The starting design was an antibody Fv set against a DUF7693 domain-containing protein from Pseudomonas. Nothing was measured at the bench: every structure and outcome here came from a predictive model.

Target sequence: MSQPLTAREVCQRLRDAALGVVTLRRIGEPTETGHVSVEIGGWRLVLDFEDQRLHQCEHCQCQTGREGSLADWQNYGTDPVSLLSTWELAQIERLLIES

Starting design: VH: EVQLLESGGGLVQPGGSLRLSCAASGFTFSEYAMSWVRQAPGKGLEWVSAISHDGDIIYYADSVKGRFTISRDNSKNTLYLQMNSLRDEDTAVYYCAKDLGERGALALADWGQGTLVTVSS VL: DIQMTQSPSSLSASVGDRVTITCQASQDVAFSLNWYQQRPGKAPKLLIFEADILATGVPSRFSGSGSGTDFTFTISSLQPEDIATYYCQQGKGDSWTFGQGTKLEIK

This is the structural model for those sequences.
Amino acid sequence: MSQPLTAREVCQRLRDAALGVVTLRRIGEPTETGHVSVEIGGWRLVLDFEDQRLHQCEHCQCQTGREGSLADWQNYGTDPVSLLSTWELAQIERLLIES
Amino acid sequence: EVQLLESGGGLVQPGGSLRLSCAASGFTFSEYAMSWVRQAPGKGLEWVSAISHDGDIIYYADSVKGRFTISRDNSKNTLYLQMNSLRDEDTAVYYCAKDLGERGALALADWGQGTLVTVSS
Amino acid sequence: DIQMTQSPSSLSASVGDRVTITCQASQDVAFSLNWYQQRPGKAPKLLIFEADILATGVPSRFSGSGSGTDFTFTISSLQPEDIATYYCQQGKGDSWTFGQGTKLEIK
């Protein structure tokens, strides 16, 4: 089986969006839990974005089908959003508001 | 080749004001975050302020909040630092620095030669 | 502000030695930790960013490691041109901070 996506790998993809290297685009309707789905350069992410704040990345799938989930990352004591700097987080939140 | 040229340093009395400028060339200025970093004579580096590529995100060190204002004019490829209510401890060489990351803040990749600000009676 | 503490404050070493400098953050900075070299009379130069990524054009004898609060910078084989002061800097928070610096001299 292919290796799961690490929190650092998913953080890097979020950073790529914050830096403008790849485009972030909302896709589809919010999930039943109200989470926002986005595409970032061909990667699909499910984000907990509430009250104009990005709280967590619940799930991510890259272009080749590798996946990661919040439950798995938290077993290692981390998650992708916690690895973002304040600058990167602010920029992604702005992109989510504008999308 | 990235070039950053600071100007506007000089001697000023405590309580006075100065405006520093940084002329940028050799890259697309409007795509990069910029910072000011200072270094007191014989001392270490102290980050002062940073501004995002489009000017929408600005942060300051606690030591300068309320006294210094960072700004940029992307049409003139120029970064500014307005320094008010200057104190003796603001005496330093002030460096302009270009961020490594496009449209974001990551690391200070290119630095100017610095301009000296001396605050003294 | 996140405080950055470097150790040691200064050191002397011989050409060819392995040199290690540490940096400790007062709170978790994840991988948002950069290293700079400042040669006497010069502006600083970026060596390493995001804890362990070598900047373009930087010799491979330089390396970094760590995450969270504890970071290490290493020169695998010291060269005469490596005389400088080295600084760590966290980029995690809204206010960036440098360590106090480590002055490196050649014996």
């Amino acid at each position: 089986m292919s290796q799961p996506l690490t929190a650092r790998e998913v953080c890097q993809r979020l950073r790529d969006a914050a830096l403008g290297v790849v485009t972030l685009r909302r896709i589809g309707e919010p999930t039943e839990t109200g989470h926002v789905s986005v595409e970032i350069g061909g990667w699909r992410l499910v984000l907990d974005f509430e009250d104009q704040r990005l709280h967590q990345c619940e799930h991510c799938q890259c272009q080749t089908g590798r996946e990661g989930s919040l439950a798995d990352w938290q077993n290692y004591g981390t998650d992708p959003v916690s690895l973002l700097s304040t600058w990167e987080l602010a920029q992604i939140e702005r992109l989510l508001i504008e999308s | 080749e990235v070039q950053l040229l600071e100007s506007g340093g000089g001697l000023v009395q405590p309580g006075g004001s100065l405006r520093l400028s940084c002329a940028a060339s050799g890259f697309t200025f409007s795509e990069y975050a910029m910072s000011w970093v200072r270094q007191a004579p014989g001392k270490g580096l102290e980050w002062v302020s940073a501004i995002s590529h489009d000017g929408d995100i600005i942060y300051y060190a606690d030591s300068v909040k309320g006294r210094f204002t960072i700004s940029r004019d992307n049409s003139k490829n120029t970064l500014y630092l307005q320094m008010n209510s200057l104190r003796d401890e603001d005496t330093a060489v002030y460096y302009c620095a270009k961020d490594l990351g496009e449209r974001g803040a990551l690391a200070l990749a290119d630095w100017g030669q610095g301009t000296l600000v001396t605050v003294s009676s | 502000d996140i405080q950055m503490t470097q150790s040691p404050s200064s050191l002397s070493a011989s050409v060819g030695d392995r040199v290690t400098i540490t940096c400790q953050a007062s709170q978790d900075v994840a991988f948002s930790l950069n290293w700079y070299q400042q040669r006497p009379g010069k502006a600083p130069k970026l060596l390493i960013f995001e804890a362990d990524i070598l900047a373009t054009g930087v010799p491979s004898r330089f390396s970094g490691s760590g995450s969270g609060t504890d970071f290490t910078f290493t020169i695998s084989s010291l060269q005469p041109e490596d005389i400088a002061t080295y600084y760590c800097q966290q980029g995690k928070g809204d206010s960036w901070t440098f360590g106090q610096g480590t002055k490196l001299e050649i014996k």

Numbering runs sequentially along each chain rather than by an antibody scheme. Binder residues carry a VH or VL label, and all others are the target's.

The Fv sat on a largely helical face. VH Ala50, Ile57, Tyr59 and Ala105 gathered around Trp87, together with VL Trp96. VL Ala30 and Phe31 rested on Leu83, while VL Lys92 hydrogen-bonded to the backbone of Ser82, Leu84 and Thr86. Salt bridges joined VL Asp52 to Arg8, VL Glu50 to Arg15, and VH Asp54 to Arg94. Each trial was built on the incumbent, the best design up to that point.

## Trial 1: VL 32 and 96

Alanine in place of VL Ser32, with methionine in place of VL Trp96, ranked far lower. The serine in CDR-L1 had only grazed Leu83 and Ser85, whereas the tryptophan in CDR-L3 had lain against Trp87. Flexible methionine may be a poor substitute for a broad ring, but the model could not place this variant reliably, and either mutation could be responsible.

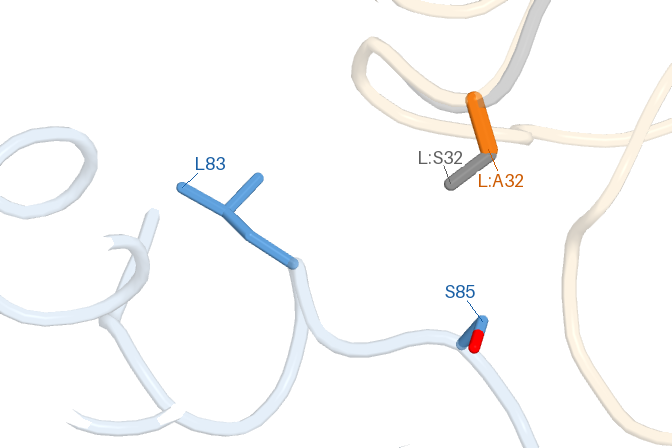
Alanine in place of VL Ser32, overlaid on the earlier pose near Leu83 and Ser85, with the old side chain gray, the new one orange and target residues blue. Here and below, any dashes link polar atoms that lie close in one sampled model; some don't hold up in repeat predictions, and the text doesn't count them.

## Trial 2: VL 50 and 93

Tyrosine in place of VL Glu50 and glutamine in place of VL Gly93 were predicted to destabilize the complex severely. The CDR-L2 glutamate had paired with Arg15, and the CDR-L3 glycine had brushed Thr86 and Trp87. No dependable pose emerged. Lost charge pairing and crowding at the glycine were both plausible causes.

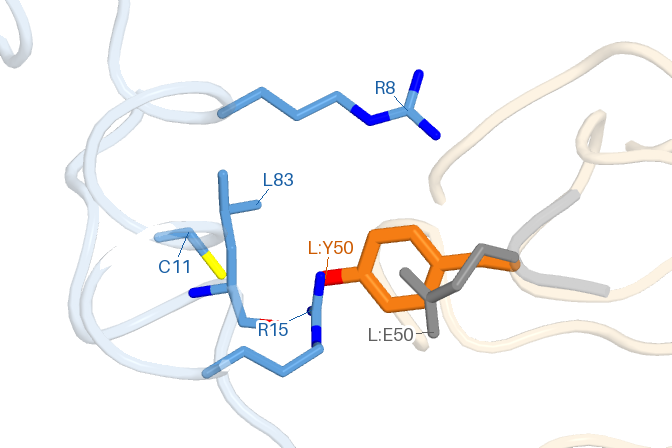
Tyrosine in place of VL Glu50, overlaid on the earlier pose by Arg8, Cys11, Arg15 and Leu83.

## Trial 3: VH 103 and VL 50

Lysine in place of VH Arg103, plus aspartate in place of VL Glu50, ranked level with the incumbent, which stayed. In CDR-H3, the arginine's packing on Leu19 gave way to glancing contact. The shorter acid kept the Arg15 salt bridge and also paired with Arg8. Both mutations preserved charge, which may explain the tolerance.

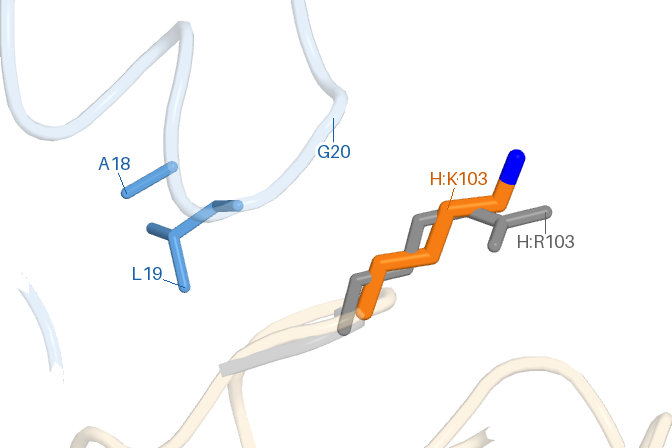
Lysine in place of VH Arg103, beside Ala18, Leu19 and Gly20.

## Trial 4: VH 59 and VL 52

With lysine in place of VH Tyr59 and threonine in place of VL Asp52, the Fv was much less likely to bind, by the model. The pair removed a CDR-H2 ring from Trp87 and a CDR-L2 charge from Arg8, leaving the pose uncertain. Neutral threonine cannot form a salt bridge, although its share of the loss was not isolated.

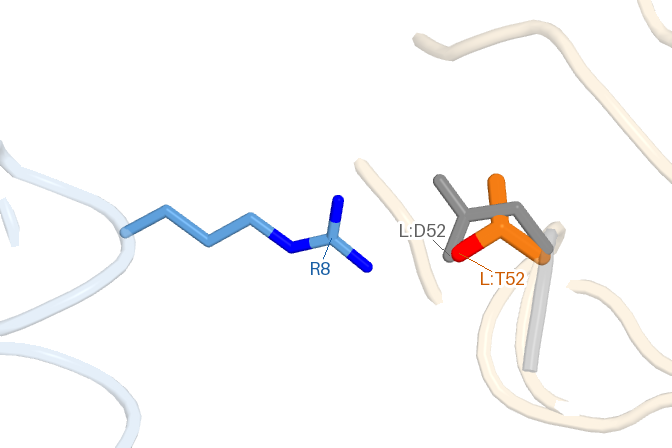
Threonine in place of VL Asp52, overlaid on the earlier pose next to Arg8.

## Trial 5: VL 31 and 91

Tryptophan in place of VL Phe31, alongside serine in place of VL Gly91, was far inferior by the score. The phenylalanine had leaned on Arg8 and Leu83, and the CDR-L3 glycine had skimmed Ser85. The larger ring may not have fitted, but without a trustworthy pose that remained a guess.

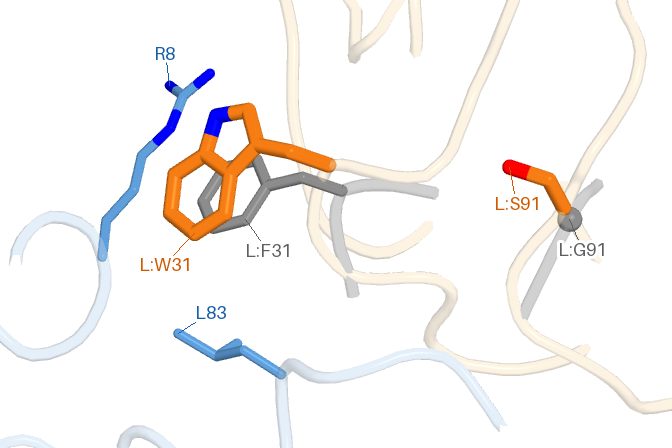
Tryptophan in place of VL Phe31 and serine in place of VL Gly91, with Arg8 and Leu83.

## Trial 6: VL 31 and 32

Tyrosine in place of VL Phe31 and asparagine in place of VL Ser32 were predicted to strengthen binding, and both were carried forward. Tyrosine kept the aromatic packing on Arg8 and Leu83. Asparagine reached further than serine, lightly touching Arg15, Leu84 and Glu88 as well. Elsewhere, VH Tyr59 settled against Thr86, though VL Glu50 came near the like-charged Glu88. The gain may have come from filling the CDR-L1 interface slightly more while preserving the ring.

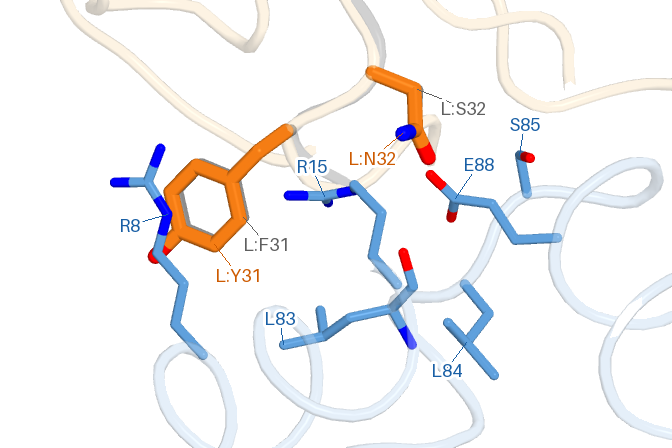
Tyrosine in place of VL Phe31 and asparagine in place of VL Ser32, among Arg8, Arg15, Leu83, Leu84, Ser85 and Glu88.

## Trial 7: VH 105 and VL 32

Proline in place of VH Ala105, with tyrosine in place of VL Asn32, ranked much lower. The CDR-H3 proline still met Trp87, and the tyrosine made hydrogen bonds to Glu88 and the backbone of Leu83 and Ser85. However, VL Ala30 and Tyr31 lost their packing on Leu83, and VL Glu50 lost its backbone hydrogen bond to Arg8. The bulky ring may have gained contacts at its neighbors' expense, or proline may have strained its loop.

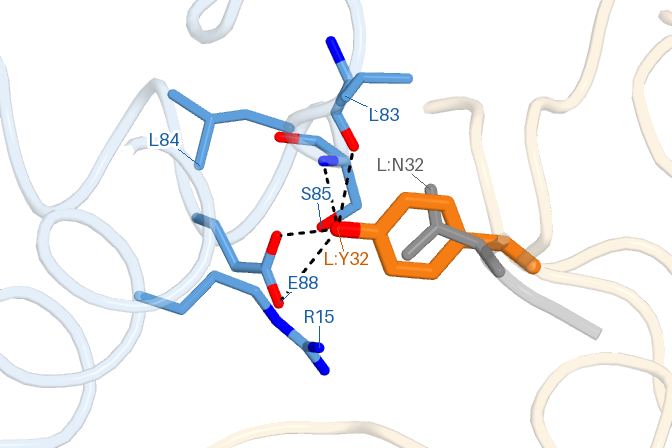
Tyrosine in place of VL Asn32, with Arg15, Leu83, Leu84, Ser85 and Glu88.

## Trial 8: VH 103 and VL 31

Threonine in place of VH Arg103 and glutamate in place of VL Tyr31 were predicted to weaken binding sharply. The model found no convincing arrangement. Threonine lacks the long chain that had reached Leu19, and glutamate, though complementary to Arg8 in charge, offers little to greasy Leu83.

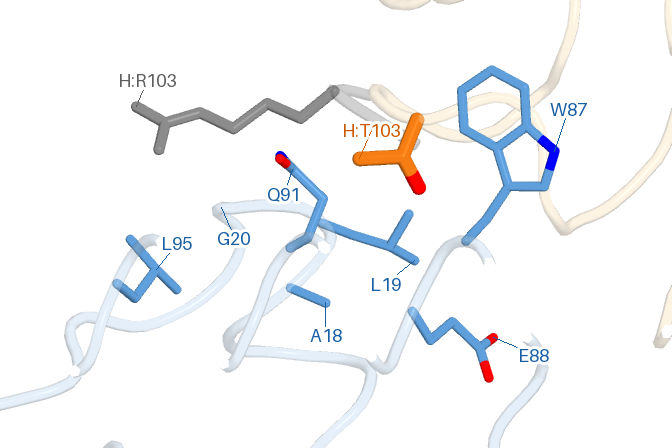
Threonine in place of VH Arg103, overlaid on the earlier pose near Leu19, Trp87, Glu88 and Gln91.

## Trial 9: VH 104 and VL 31

A variant with proline in place of VH Gly104 and glycine in place of VL Tyr31 was far less likely to bind, by the model. Its placement was unresolved. Stripping the ring from Arg8 and Leu83 probably hurt, but proline also restricted the CDR-H3 backbone where glycine had passed close to Leu19 and Trp87.

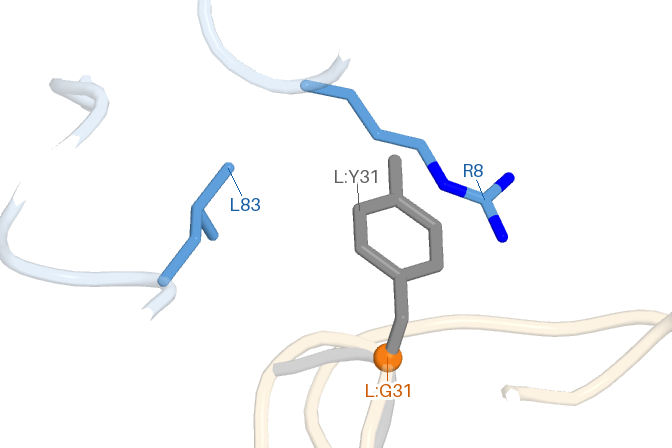
Glycine in place of VL Tyr31, overlaid on the earlier pose by Arg8 and Leu83.

## Trial 10: VH 56 and 57

Glycine in place of VH Asp56, together with valine in place of VH Ile57, ranked lower. In CDR-H2, glycine gave up the salt bridge that the aspartate made with Arg94 in the incumbent. Valine kept Trp87 and added Ala90 and Gln91, while VH Leu106 replaced VH Ala105 against Trp87. With gains and losses mixed, the contacts did not clearly explain the drop.

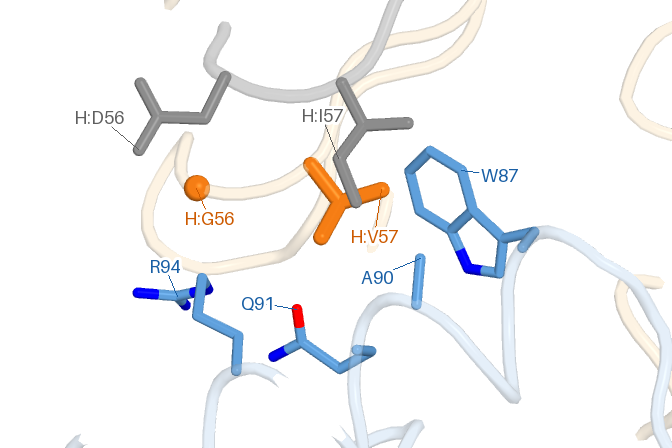
Valine in place of VH Ile57 and glycine in place of VH Asp56, facing Trp87, Ala90, Gln91 and Arg94.

## Trial 11: VH 53 and 56

Glutamine in place of VH His53, with glycine in place of VH Asp56, was superior by the score and became the incumbent. The CDR-H2 histidine had only grazed Gln91, but the flexible amide hydrogen-bonded to it. VH Tyr59 gained hydrogen bonds to Thr86 and the Trp87 backbone, and VL Glu50 was no longer close to Glu88. The VH Asp56 salt bridge was lost again, so it appeared dispensable, and the previous drop was probably not due to glycine alone.

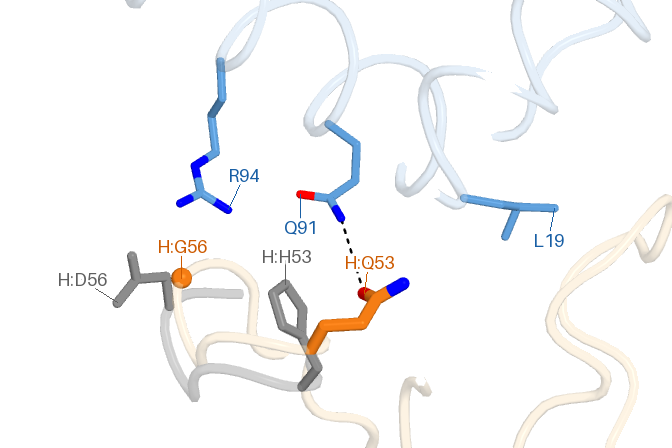
Glutamine in place of VH His53 and glycine in place of VH Asp56, with Leu19, Gln91 and Arg94.

## Trial 12: VH 54 and 59

Tyrosine in place of VH Asp54 and arginine in place of VH Tyr59 left the ranking essentially unchanged, and neither was kept. The new tyrosine lost the Arg94 salt bridge and found no lasting partner. Arginine still lay against Trp87 but dropped the old ring's hydrogen bonds. VL Asp94 picked up a bond to Thr86, perhaps compensating.

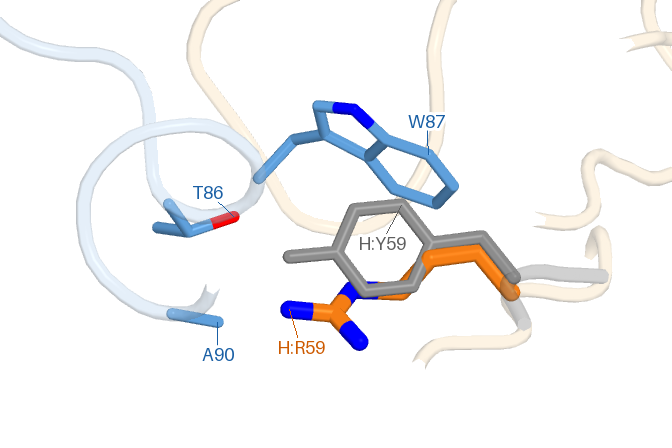
Arginine in place of VH Tyr59, near Thr86, Trp87 and Ala90.

## Trial 13: VH 51 and VL 92

Tryptophan in place of both VH Ile51 and VL Lys92 was predicted to destabilize the complex greatly. The CDR-H2 isoleucine had hardly met Trp87, whereas the CDR-L3 lysine had bonded to the backbone of Ser82 and Leu84. An indole cannot mimic a charged amine among backbone carbonyls, though added bulk at either site could also explain the lack of a credible pose.

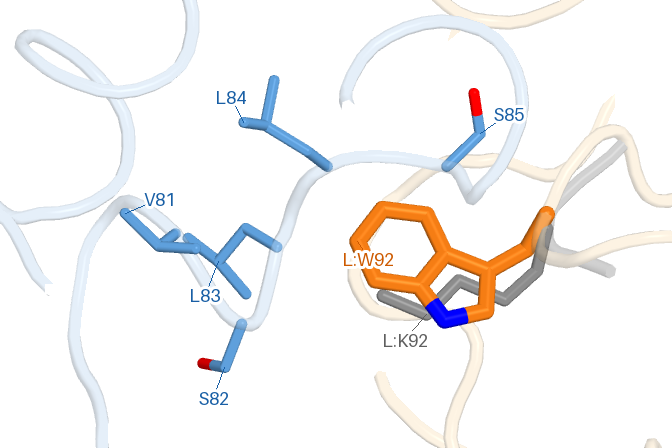
Tryptophan in place of VL Lys92, overlaid on the earlier pose beside Val81 through Ser85.

## Trial 14: VH 59 and 104

Arginine in place of VH Tyr59, this time with asparagine in place of VH Gly104, was comparable by the score, so the incumbent stood. Arginine again stayed on Trp87 while VL Asp94 bonded to Thr86, suggesting that its flat guanidinium could stand in for a ring. Asparagine added only a faint touch on Gln12.

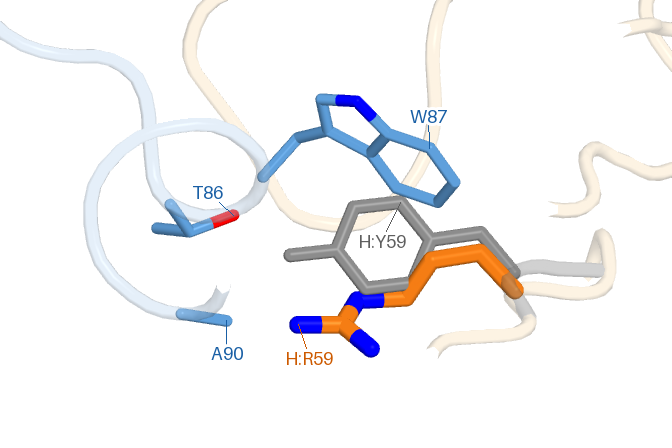
Arginine in place of VH Tyr59, with Thr86, Trp87 and Ala90.

## Trial 15: VH 57 and VL 55

Leucine in place of VH Ile57 and histidine in place of VL Ala55 made no appreciable difference to predicted binding and were not adopted. Similarly hydrophobic, leucine kept the packing on Trp87, Ala90 and Gln91, but not on Arg94. VL position 55, in CDR-L2, had no consistent target contact with either side chain.

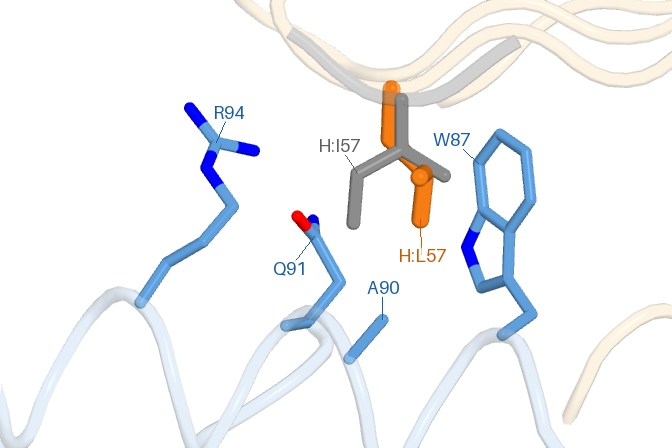
Leucine in place of VH Ile57, by Trp87, Ala90, Gln91 and Arg94.

## Trial 16: VH 57 and VL 91

Leucine in place of VH Ile57, now with valine in place of VL Gly91, ranked higher, and both were kept. Leucine packed as in the previous trial, which pointed toward valine as the useful change, though it was never tested alone. Valine only grazed Ser85, as glycine had. Meanwhile, VH Gly104 gained a backbone hydrogen bond to Gln12, and VH Leu106 packed against Leu19 and Glu88. Valine may therefore have acted indirectly, by positioning CDR-H3.

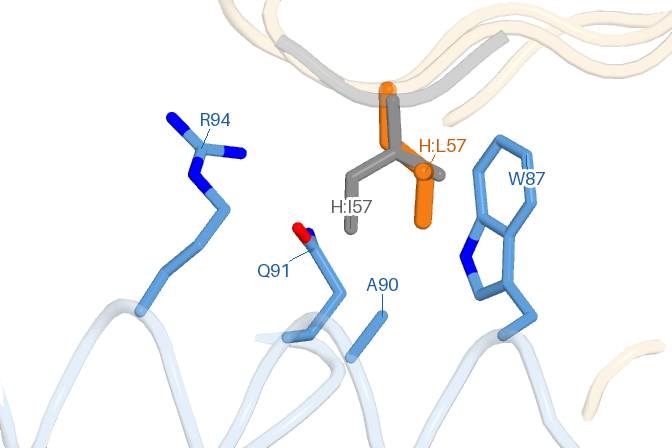
Leucine in place of VH Ile57, with Trp87, Ala90, Gln91 and Arg94.

## The resulting design

The trial 16 design was the overall best, ranking far above the start with a confidently predicted interface.

Final design: VH: EVQLLESGGGLVQPGGSLRLSCAASGFTFSEYAMSWVRQAPGKGLEWVSAISQDGGLIYYADSVKGRFTISRDNSKNTLYLQMNSLRDEDTAVYYCAKDLGERGALALADWGQGTLVTVSS VL: DIQMTQSPSSLSASVGDRVTITCQASQDVAYNLNWYQQRPGKAPKLLIFEADILATGVPSRFSGSGSGTDFTFTISSLQPEDIATYYCQQVKGDSWTFGQGTKLEIK

It carried VH Gln53, Gly56 and Leu57, and VL Tyr31, Asn32 and Val91. In this model, VH Gln53 bonded to the backbone of Leu19, and VL Asn32 to that of Leu83.

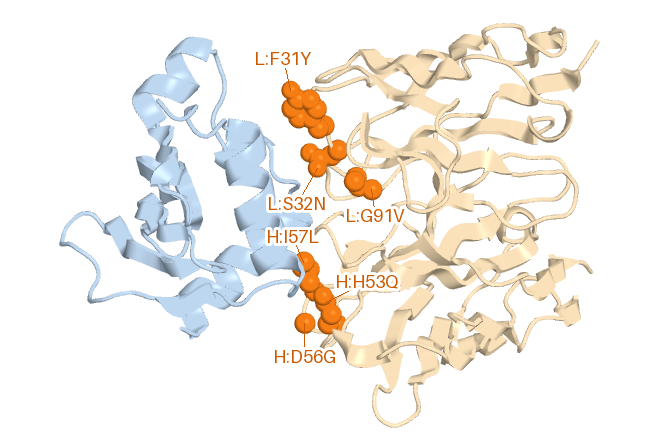
The whole final complex, with the target pale blue, the binder pale orange and side chains that differ from the start as orange spheres.

## What this target wants

The predictions favored a hydrophobic cradle for Trp87: leucine or isoleucine at VH 57, tyrosine or arginine at VH 59, VH Leu106 and VL Trp96. At Leu83 they favored a tyrosine-sized ring at VL 31 beside a modest polar side chain at VL 32. Better-ranked designs kept acids at VL 50 and 52 for Arg15 and Arg8, and VL Lys92 for the backbone around Ser82 and Leu84. Glutamine at VH 53 and valine at VL 91 accompanied gains, while the acids facing Arg94 appeared expendable.

The changes to avoid, bearing in mind that they all came in pairs, were removing or greatly enlarging the VL 31 ring, neutralizing the CDR-L2 acids, replacing VL Lys92 or Trp96, crowding VL 32, and putting proline at VH 104 or 105.